Reading a nanobody interface with a DUF5071 domain-containing protein

The surface that this nanobody covers on its target, a DUF5071 domain-containing protein, is built mostly from helices, with a few loop residues alongside. Aromatic and aliphatic side chains form a hydrophobic patch, and next to it runs a strip of glutamates.

Target sequence: MQPQLPKHKGDLEAIADLKNYSYEQVKPIVPELLTWLQDLNWPVAGPIALYLQSIAKHITDDIIAILRGQDEVWKYWLVLVFGTNATAPIDPKLLAEFKRIATQPTKAEIAEETQELALEVIKKTKT

Starting nanobody: QVQLQESGGGLVQAGGSLRLSCAASGNTWFLPRMGWYRQAPGKEREFVAAILSGGSTKYADSVKGRFTISRDNAKNTVYLQMNSLKPEDTAVYYCASPLRTYWGQGTQVTVSS

In silico complex, binder last:
Amino acid sequence: MQPQLPKHKGDLEAIADLKNYSYEQVKPIVPELLTWLQDLNWPVAGPIALYLQSIAKHITDDIIAILRGQDEVWKYWLVLVFGTNATAPIDPKLLAEFKRIATQPTKAEIAEETQELALEVIKKTKT
Amino acid sequence: QVQLQESGGGLVQAGGSLRLSCAASGNTWFLPRMGWYRQAPGKEREFVAAILSGGSTKYADSVKGRFTISRDNAKNTVYLQMNSLKPEDTAVYYCASPLRTYWGQGTQVTVSS
């Protein structure tokens, strides 16, 4: 059985079994799964985010590519999912990117409240 | 979707206090930051205070020392304790979700001199 992508923002049925797949089974669709985190207000985004957290160690480079990109709202949600709400220790490469946002933010990262969120990640990792 | 409902507004004398509440319901997993904003008649909506899920707070300079934002995770509710109220604090107070995506309907605060 193959993992499925949502057909639309509310397609919870397509992803109902997502939590049961290993990283190796979802690897070809990880970039597309990440696109569903562009707005965590979408019904499918929460369940997908929880799943991607469970395989975060395997997808660090995919996450960093987005954090260095131009979609400022997507960045915000990825800092939330993989930083603020991280359930396991954060990969050092990813943590370095969160530290960059916290201490050397771009103008857009300040405007979209992403710096504030990254600062909380740094505070959390020191305690 | 998240739903936001403000309460606790009213009429109070200058120097008085009010406590506003913002109850969040629906998908509350994505509430890393909740903010209070206010809008006086004929003015633009302005930032008042914010609290992050890790406990960090931010305040507008005009309310610093007088207002306190807090959060009750068990009730999914954010509070704004407003002390030493002034007539210039008169406004409709709005609660906002992260990135100001969703807003409550607002609660009126009126401070008489």
């Amino acid at each position: 059985m193959q993992p499925q992508l949502p057909k639309h923002k509310g397609d919870l049925e397509a992803i109902a079994d997502l939590k049961n797949y290993s990283y190796e089974q979802v690897k070809p669709i990880v970039p597309e799964l990440l696109t569903w985190l562009q707005d965590l207000n979408w019904p499918v985004a929460g369940p997908i985010a929880l799943y991607l957290q469970s395989i975060a160690k395997h997808i660090t480079d995919d996450i960093i590519a987005i954090l260095r990109g131009q979609d400022e709202v997507w960045k915000y949600w990825l800092v939330l999912v993989f930083g603020t709400n991280a359930t396991a220790p954060i990969d050092p490469k990813l943590l370095a990117e969160f530290k960059r946002i916290a201490t050397q933010p771009t103008k857009a990262e300040i405007a979209e409240e992403t710096q504030e969120l990254a600062l909380e990640v740094i505070k959390k990792t020191k305690t | 979707q998240v739903q936001l409902q403000e309460s606790g507004g009213g009429l109070v004398q200058a120097g008085g206090s009010l406590r506003l509440s913002c109850a969040a319901s629906g998908n509350t997993w994505f509430l890393p930051r909740m903010g209070w904003y206010r809008q006086a008649p004929g003015k633009e909506r302005e930032f008042v205070a914010a609290i992050l899920s890790g406990g960090s707070t931010k305040y507008a300079d005009s309310v610093k020392g007088r207002f306190t934002i807090s959060r009750d995770n068990a009730k999914n509710t954010v509070y704004l304790q407003m002390n030493s109220l002034k007539p210039e604090d008169t406004a409709v107070y709005y609660c906002a979700s992260p990135l100001r995506t969703y807003w409550g309907q607002g609660t009126q605060v009126t401070v008489s001199s």

Residues are numbered sequentially along each chain, without an antibody numbering scheme. All structures and outcomes here come from computation, and none from experiment.

On the target, the hydrophobic patch includes Leu40, Val73, Tyr76, Trp77, Leu80 and Leu117, and the acidic strip comprises Glu113, Glu116 and Glu120. The binder meets the patch with Trp29, Phe30 and Pro32 of its CDR1 loop and Pro98 and Leu99 of CDR3. It faces the strip with Arg33 of CDR1, Arg100 of CDR3 and much of CDR2. Each candidate is made from, and compared with, the working design, meaning the best so far, initially the starting nanobody. All mutations are in the binder.

1. We look first at Arg33Leu with Gly54Phe. The prediction is greatly reduced binding. In the working design, Arg33 forms salt bridges with target Glu113 and Glu116, while the backbone of Gly54 in CDR2 hydrogen-bonds to target Glu120. The candidate cannot be placed reliably on the target, so its contacts are unknown. Leucine cannot pair with a carboxylate, which is a plausible cause, though the bulky phenylalanine may contribute.

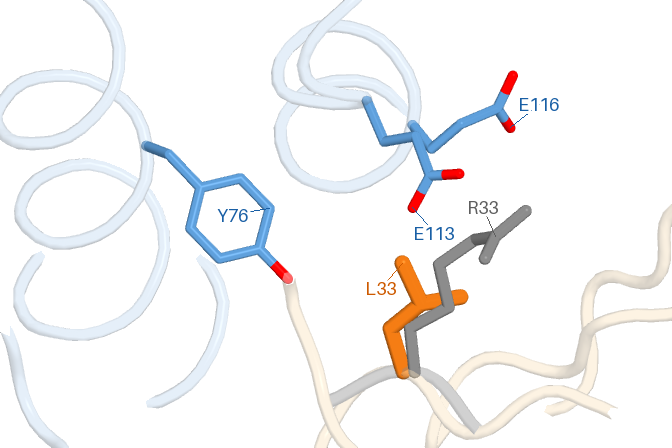
Arg33Leu is shown with the old side chain in gray, the new one in orange, and target Tyr76, Glu113 and Glu116 in blue. The close-ups each come from a single predicted structure, whose polar contacts are dashed; some don't hold up in repeat predictions, and the text doesn't count them.

2. Pro32Leu with Ser56Asp seems, in the model, to hurt binding. Pro32 rests against target Tyr76, Leu80 and Leu117, whereas leucine leaves them and only grazes target Asn85. Ser56 in CDR2 hydrogen-bonds to target Glu120 and Lys123; aspartate forms a salt bridge with the lysine but gives up the glutamate. Leucine may be too long for its site, and aspartate may be repelled by the acidic strip. New hydrogen bonds from binder Asn27 and Ser53 do not make up the difference.

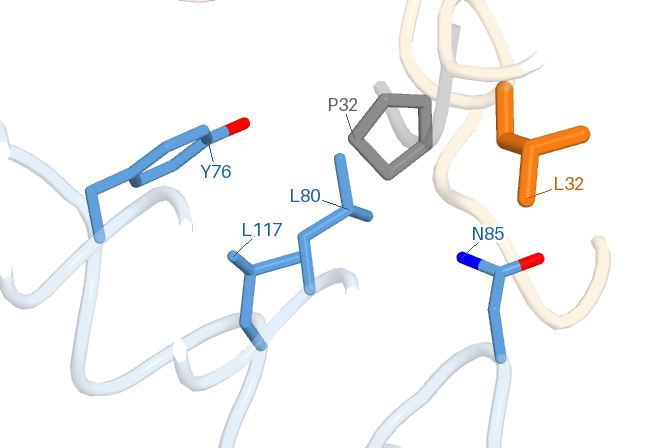
Pro32Leu is shown among target Tyr76, Leu80, Asn85 and Leu117.

3. For the candidate with Arg33Glu, Ser53Asp and Tyr102Leu, predicted affinity falls far below that of the working design. No dependable binding mode emerges. The mutations reverse the charge facing target Glu113 and Glu116, add an acid near target Glu120, and remove the ring lying against target Asn41. Repulsion between like charges is the natural inference.

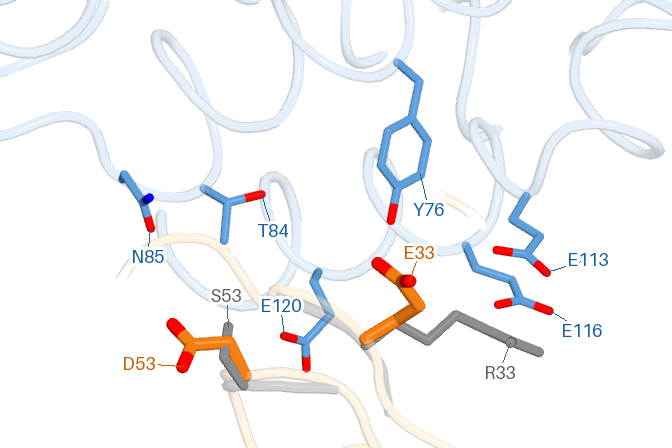
Arg33Glu and Ser53Asp are laid onto the working design's pose, near target Thr84, Glu113, Glu116 and Glu120.

4. By the calculation, Phe30Tyr with Leu99Met appears neutral, and the working design stays. Tyrosine keeps the contact of Phe30 with target Leu40 and also reaches target Gly46 and Leu80. Methionine, like Leu99, sits against target Val73, Tyr76 and Trp77, but loses target Glu112. Both replacements preserve the character of the side chain, which probably explains the tolerance.

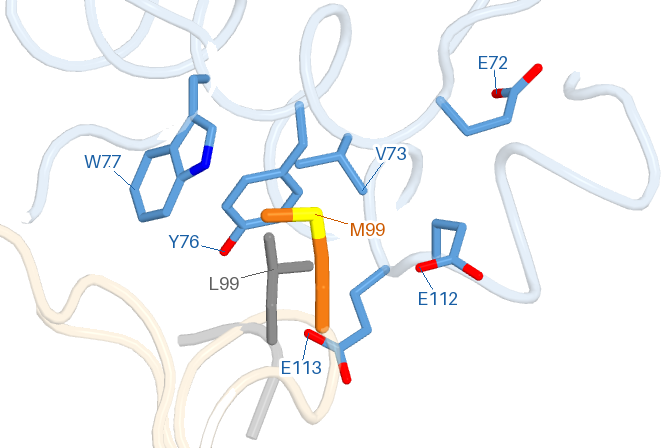
Leu99Met is shown beside target Val73, Tyr76, Trp77 and Glu112.

5. Next come Phe30Ile and Ser53Lys. Predicted binding is essentially unchanged, and the pair is not adopted. Isoleucine retains target Leu40 and adds target Trp77. Ser53 only brushes target Thr84 and Glu120, while lysine finds a hydrogen bond to target Asn85. Notice that added contacts need not bring a gain: an exposed hydrogen bond may simply replace one with water.

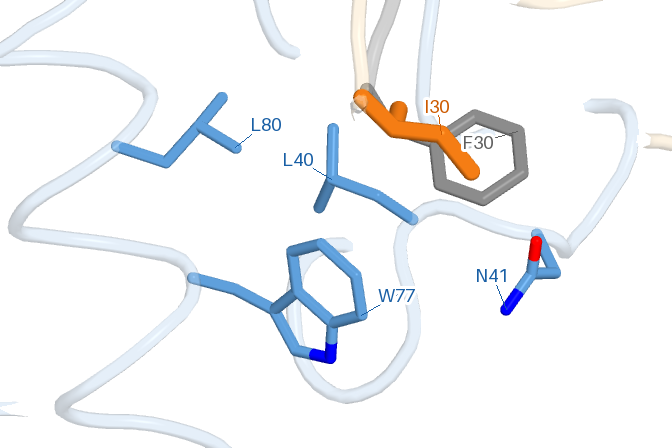
Phe30Ile is shown with target Leu40, Asn41, Trp77 and Leu80.

6. Ser56Leu with Arg100Tyr seems to hurt modelled binding badly. The candidate has no trustworthy position on the target, so we reason from what is removed. Leucine lacks the hydroxyl that Ser56 offers to target Glu120 and Lys123, and tyrosine lacks the charge that pairs Arg100 with target Glu113. Either loss could be responsible.

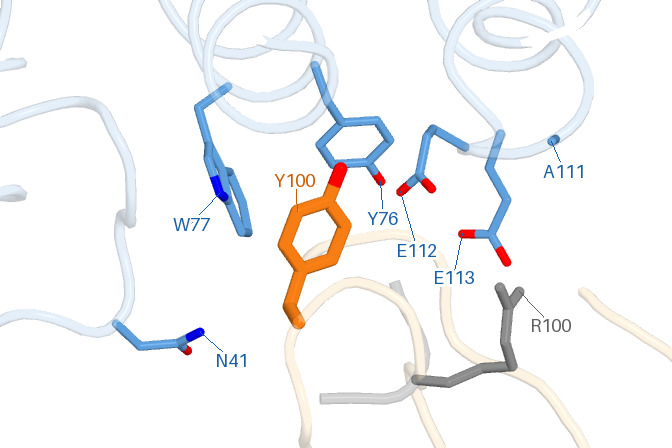
Arg100Tyr is laid onto the working design's pose, with target Asn41, Tyr76, Trp77, Glu112 and Glu113.

7. With Leu52Lys, Ser56Ala and Leu99Val, computed affinity falls sharply. Originally, Leu52 lies along target Glu116 and Glu120, Ser56 hydrogen-bonds to the latter, and Leu99 covers target Val73, Tyr76 and Trp77. The new complex is too uncertain to read. A lysine near glutamates looks attractive, but any benefit may be outweighed by losing the hydroxyl at 56 and shortening the side chain at 99.

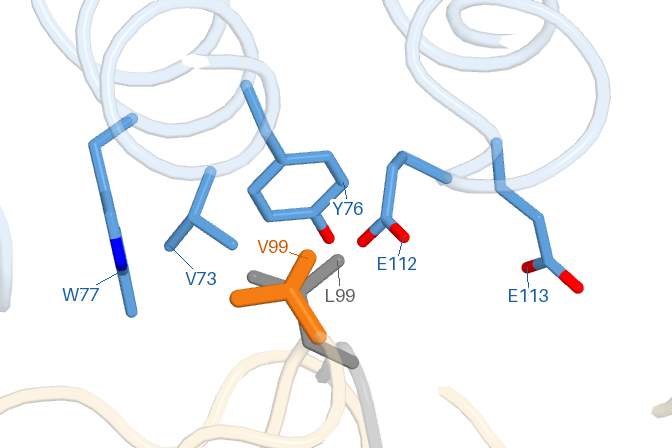
Leu99Val is shown against target Val73, Tyr76 and Trp77.

8. According to the prediction, Trp29Phe with Ser56Lys severely compromises binding, and no convincing arrangement is found. Trp29 contacts target Leu50 and Asn85, and phenylalanine offers a smaller ring. Lysine suits the charge of target Glu120 but is probably too long to reproduce the close hydrogen bonding of Ser56. The two effects cannot be separated.

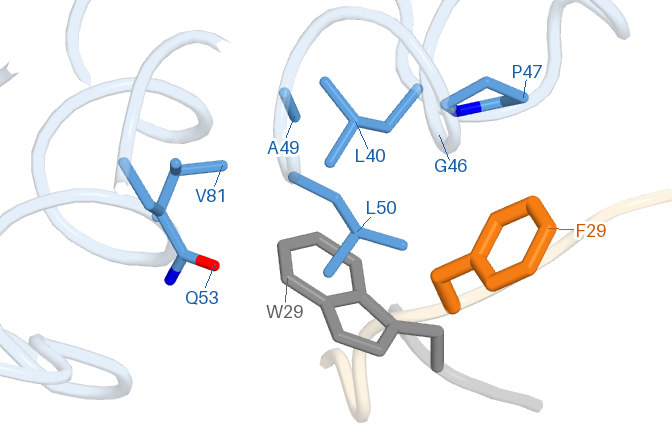
Trp29Phe is shown near target Leu40, Gly46, Ala49, Leu50 and Val81.

9. Consider Phe30Ile, Met34Leu and Ser56Thr together. The prediction is enhanced binding, and all three enter the working design. Isoleucine keeps target Leu40 and adds target Asn41. Threonine preserves the backbone and side-chain hydrogen bonds to target Glu120, though the bond to target Lys123 goes, as does the backbone bond from binder Leu99 to target Glu113. Position 34 has no lasting contact before or after. These contacts do not readily explain the gain. Since Phe30Ile also occurs in neutral candidate 5, threonine or Leu34 may help by steadying the loops, but neither is tested alone.

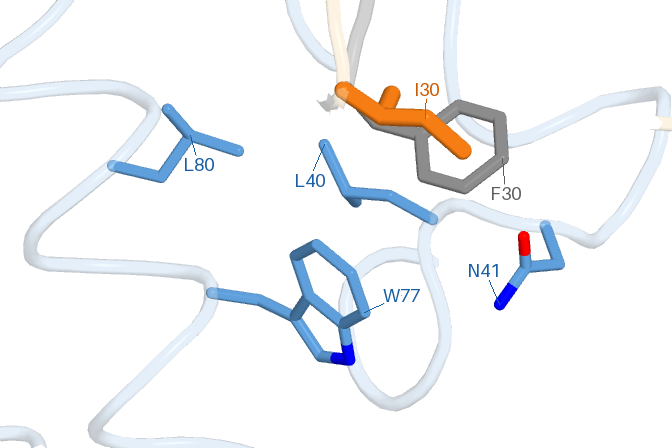
Phe30Ile is shown among target Leu40, Asn41, Trp77 and Leu80.

10. The combination of Arg33Ile, Gly54Tyr and Arg100His seems to hurt predicted binding. Isoleucine touches target Leu117 in place of the salt bridges to target Glu113 and Glu116, and histidine holds no stable contact where Arg100 pairs with target Glu113. Tyr54 gains a hydrogen bond to the backbone of target Thr84 and lies against target Glu120 and Lys124. Those additions apparently cannot repay the loss of the arginines.

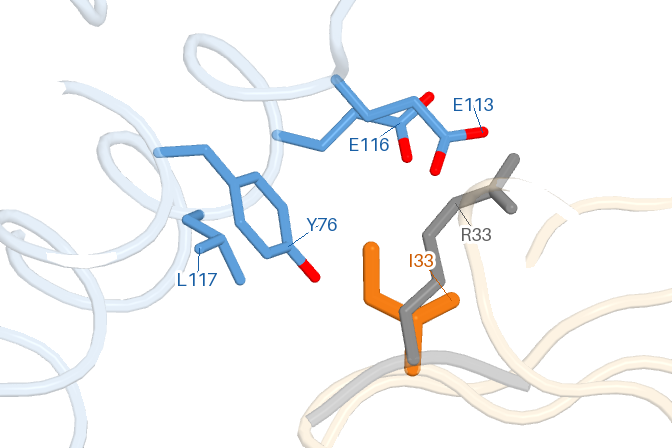
Arg33Ile is shown with target Tyr76, Glu113, Glu116 and Leu117.

11. For Leu52Pro, Pro98Asp and Leu99Val, expected affinity drops steeply, and the model cannot settle on a complex. In the working design, Pro98 and Leu99 both lean on target Tyr76, so the mutations bring a charge and a shorter side chain to a hydrophobic surface. Proline at 52 may also distort CDR2 where leucine meets target Glu116 and Glu120.

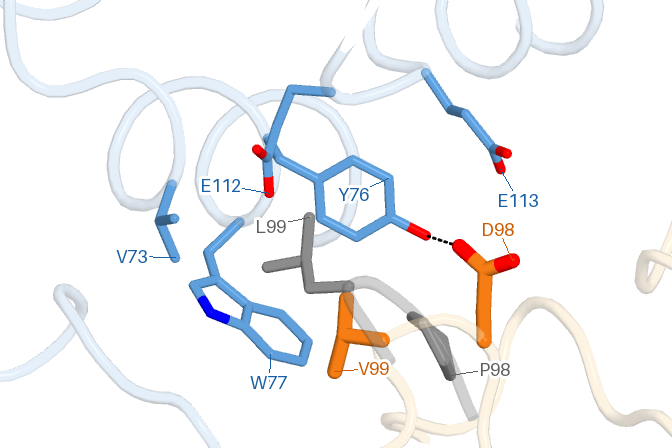
Leu99Val and Pro98Asp are shown beside target Val73, Tyr76 and Trp77.

12. As computed, Arg33Trp with Leu99Met appears to compromise binding heavily. No reliable new contacts can be assigned. Methionine at 99 is tolerated in candidate 4, albeit in a different background, so suspicion falls on Trp33, which is bulky and has no charge to offer target Glu113 and Glu116.

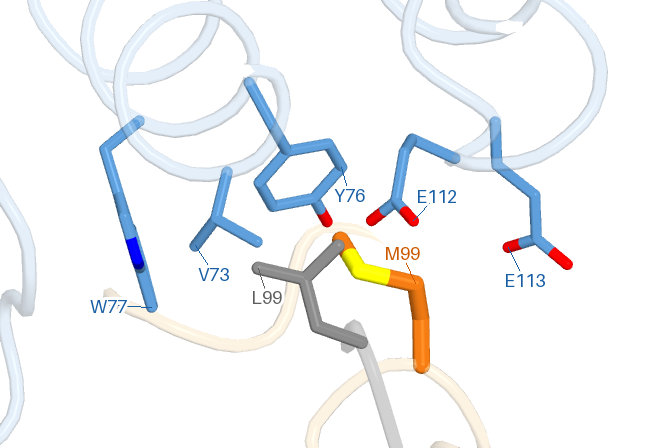
Leu99Met is shown with target Val73, Tyr76, Trp77, Glu112 and Glu113.

13. We turn to Arg33Gln, Thr56Val and Pro98Gln. The prediction is much weaker binding. Gln33 scarcely reaches target Glu113 and Glu116, the partners of the arginine. Valine has the shape of threonine without its hydroxyl, and the hydrogen bonds to target Glu120 disappear. Gln98 still meets target Tyr76, but neighboring binder Leu99 loses target Val73 and Trp77. This suggests that polarity cannot stand in for charge at 33, nor shape for a hydroxyl at 56.

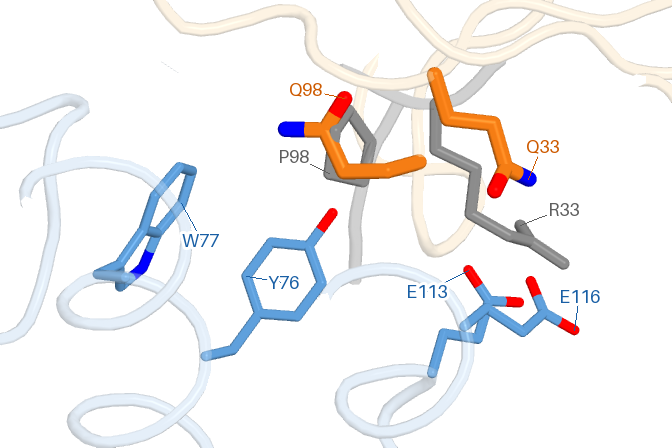
Arg33Gln and Pro98Gln are shown near target Tyr76, Trp77, Glu113 and Glu116.

14. Arg33Ile, Pro98Ile and Thr101Pro together seem very damaging to modelled binding, leaving the nanobody's placement unresolved. Again the charge facing target Glu113 and Glu116 is removed. CDR3 also loses a proline against target Tyr76 and gains one where Thr101 skims target Asn41, which could reshape the loop.

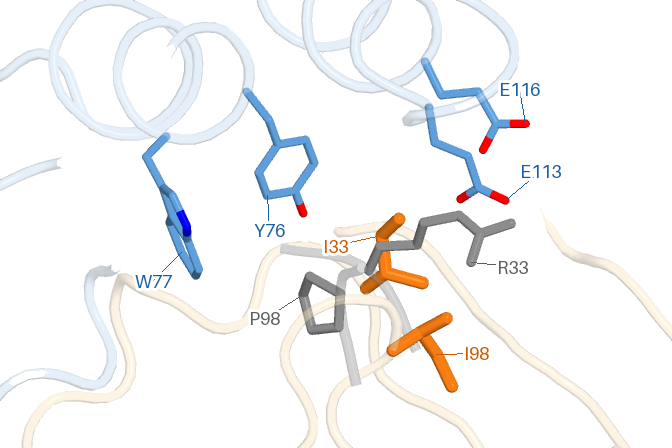
Arg33Ile and Pro98Ile are shown with target Tyr76, Trp77, Glu113 and Glu116.

15. For Trp29Phe with Leu52Gln, predicted affinity falls. In the current working design, Trp29 contacts target Leu40, Gly46 and Asn85. Phenylalanine exchanges target Gly46 for Ala49, Leu50 and Gln53, while binder Ile30 loses target Leu40. Glutamine stays against target Glu120 but replaces leucine's packing against target Glu116 with a hydrogen bond. The contacts give no clear cause, although a shifted CDR1 or the loss of nonpolar surface at 52 is possible.

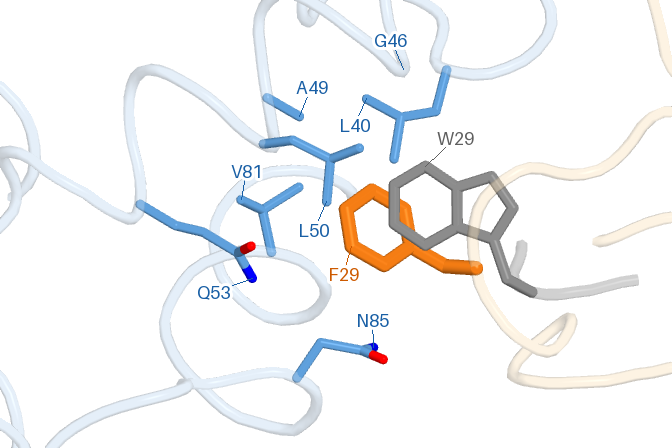
Trp29Phe is shown among target Leu40, Gly46, Ala49, Leu50, Gln53 and Asn85.

16. In the model, Pro32Val with Thr101Val appears to boost binding greatly, and both join the working design. Val32 keeps proline's contacts with target Tyr76, Leu80 and Leu117 and adds target Thr84. Val101, like the threonine, hardly meets target Asn41. Elsewhere, binder Trp29 gains target Leu80 and binder Pro98 gains target Trp77, while binder Leu99 loses target Glu112. Compact valine may fit where the longer leucine of candidate 2 does not, but its effect is not isolated from that of Val101.

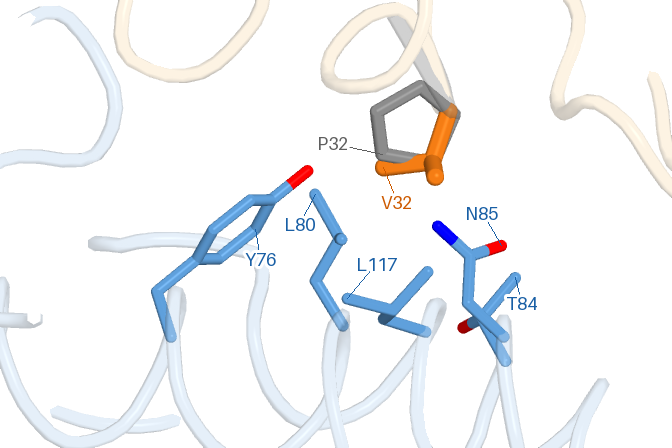
Pro32Val is shown with target Tyr76, Leu80, Thr84 and Leu117.

Candidate 16 is the best design overall and is predicted to bind far better than the starting nanobody. It carries Phe30Ile, Pro32Val, Met34Leu, Ser56Thr and Thr101Val, and its interface is modelled with confidence.

Final sequence: QVQLQESGGGLVQAGGSLRLSCAASGNTWILVRLGWYRQAPGKEREFVAAILSGGTTKYADSVKGRFTISRDNAKNTVYLQMNSLKPEDTAVYYCASPLRVYWGQGTQVTVSS

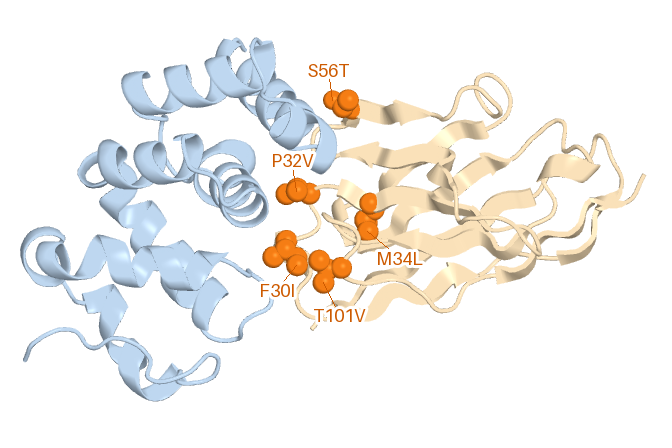
The whole final complex is shown with the target in pale blue, the binder in pale orange, and side chains that differ from the start as orange spheres.

What does this target want from a binder? Every candidate combines mutations, so preferences at single positions remain inferences. Over the hydrophobic patch, the predictions favor nonpolar side chains of well-matched size: tryptophan at binder position 29, compact valine at 32, proline at 98 and leucine at 99, where methionine also seems acceptable. Position 30 accommodates isoleucine or an aromatic ring. Leu34 and Val101 accompany gains without an evident role in contact. Phenylalanine at 29, leucine at 32, valine at 99 and replacements of Pro98 appear only in poorer candidates.

Along the acidic strip, the predictions favor keeping binder Arg33 and Arg100 opposite target Glu113, with Arg33 and the unvaried binder Lys58 pairing with target Glu116. At target Glu120, they favor leucine at binder position 52, hydrogen bonds from the CDR2 backbone, and a small hydroxyl-bearing residue at 56, threonine in the best design. They argue against removing those arginines or that hydroxyl, and against placing acidic side chains opposite the glutamates.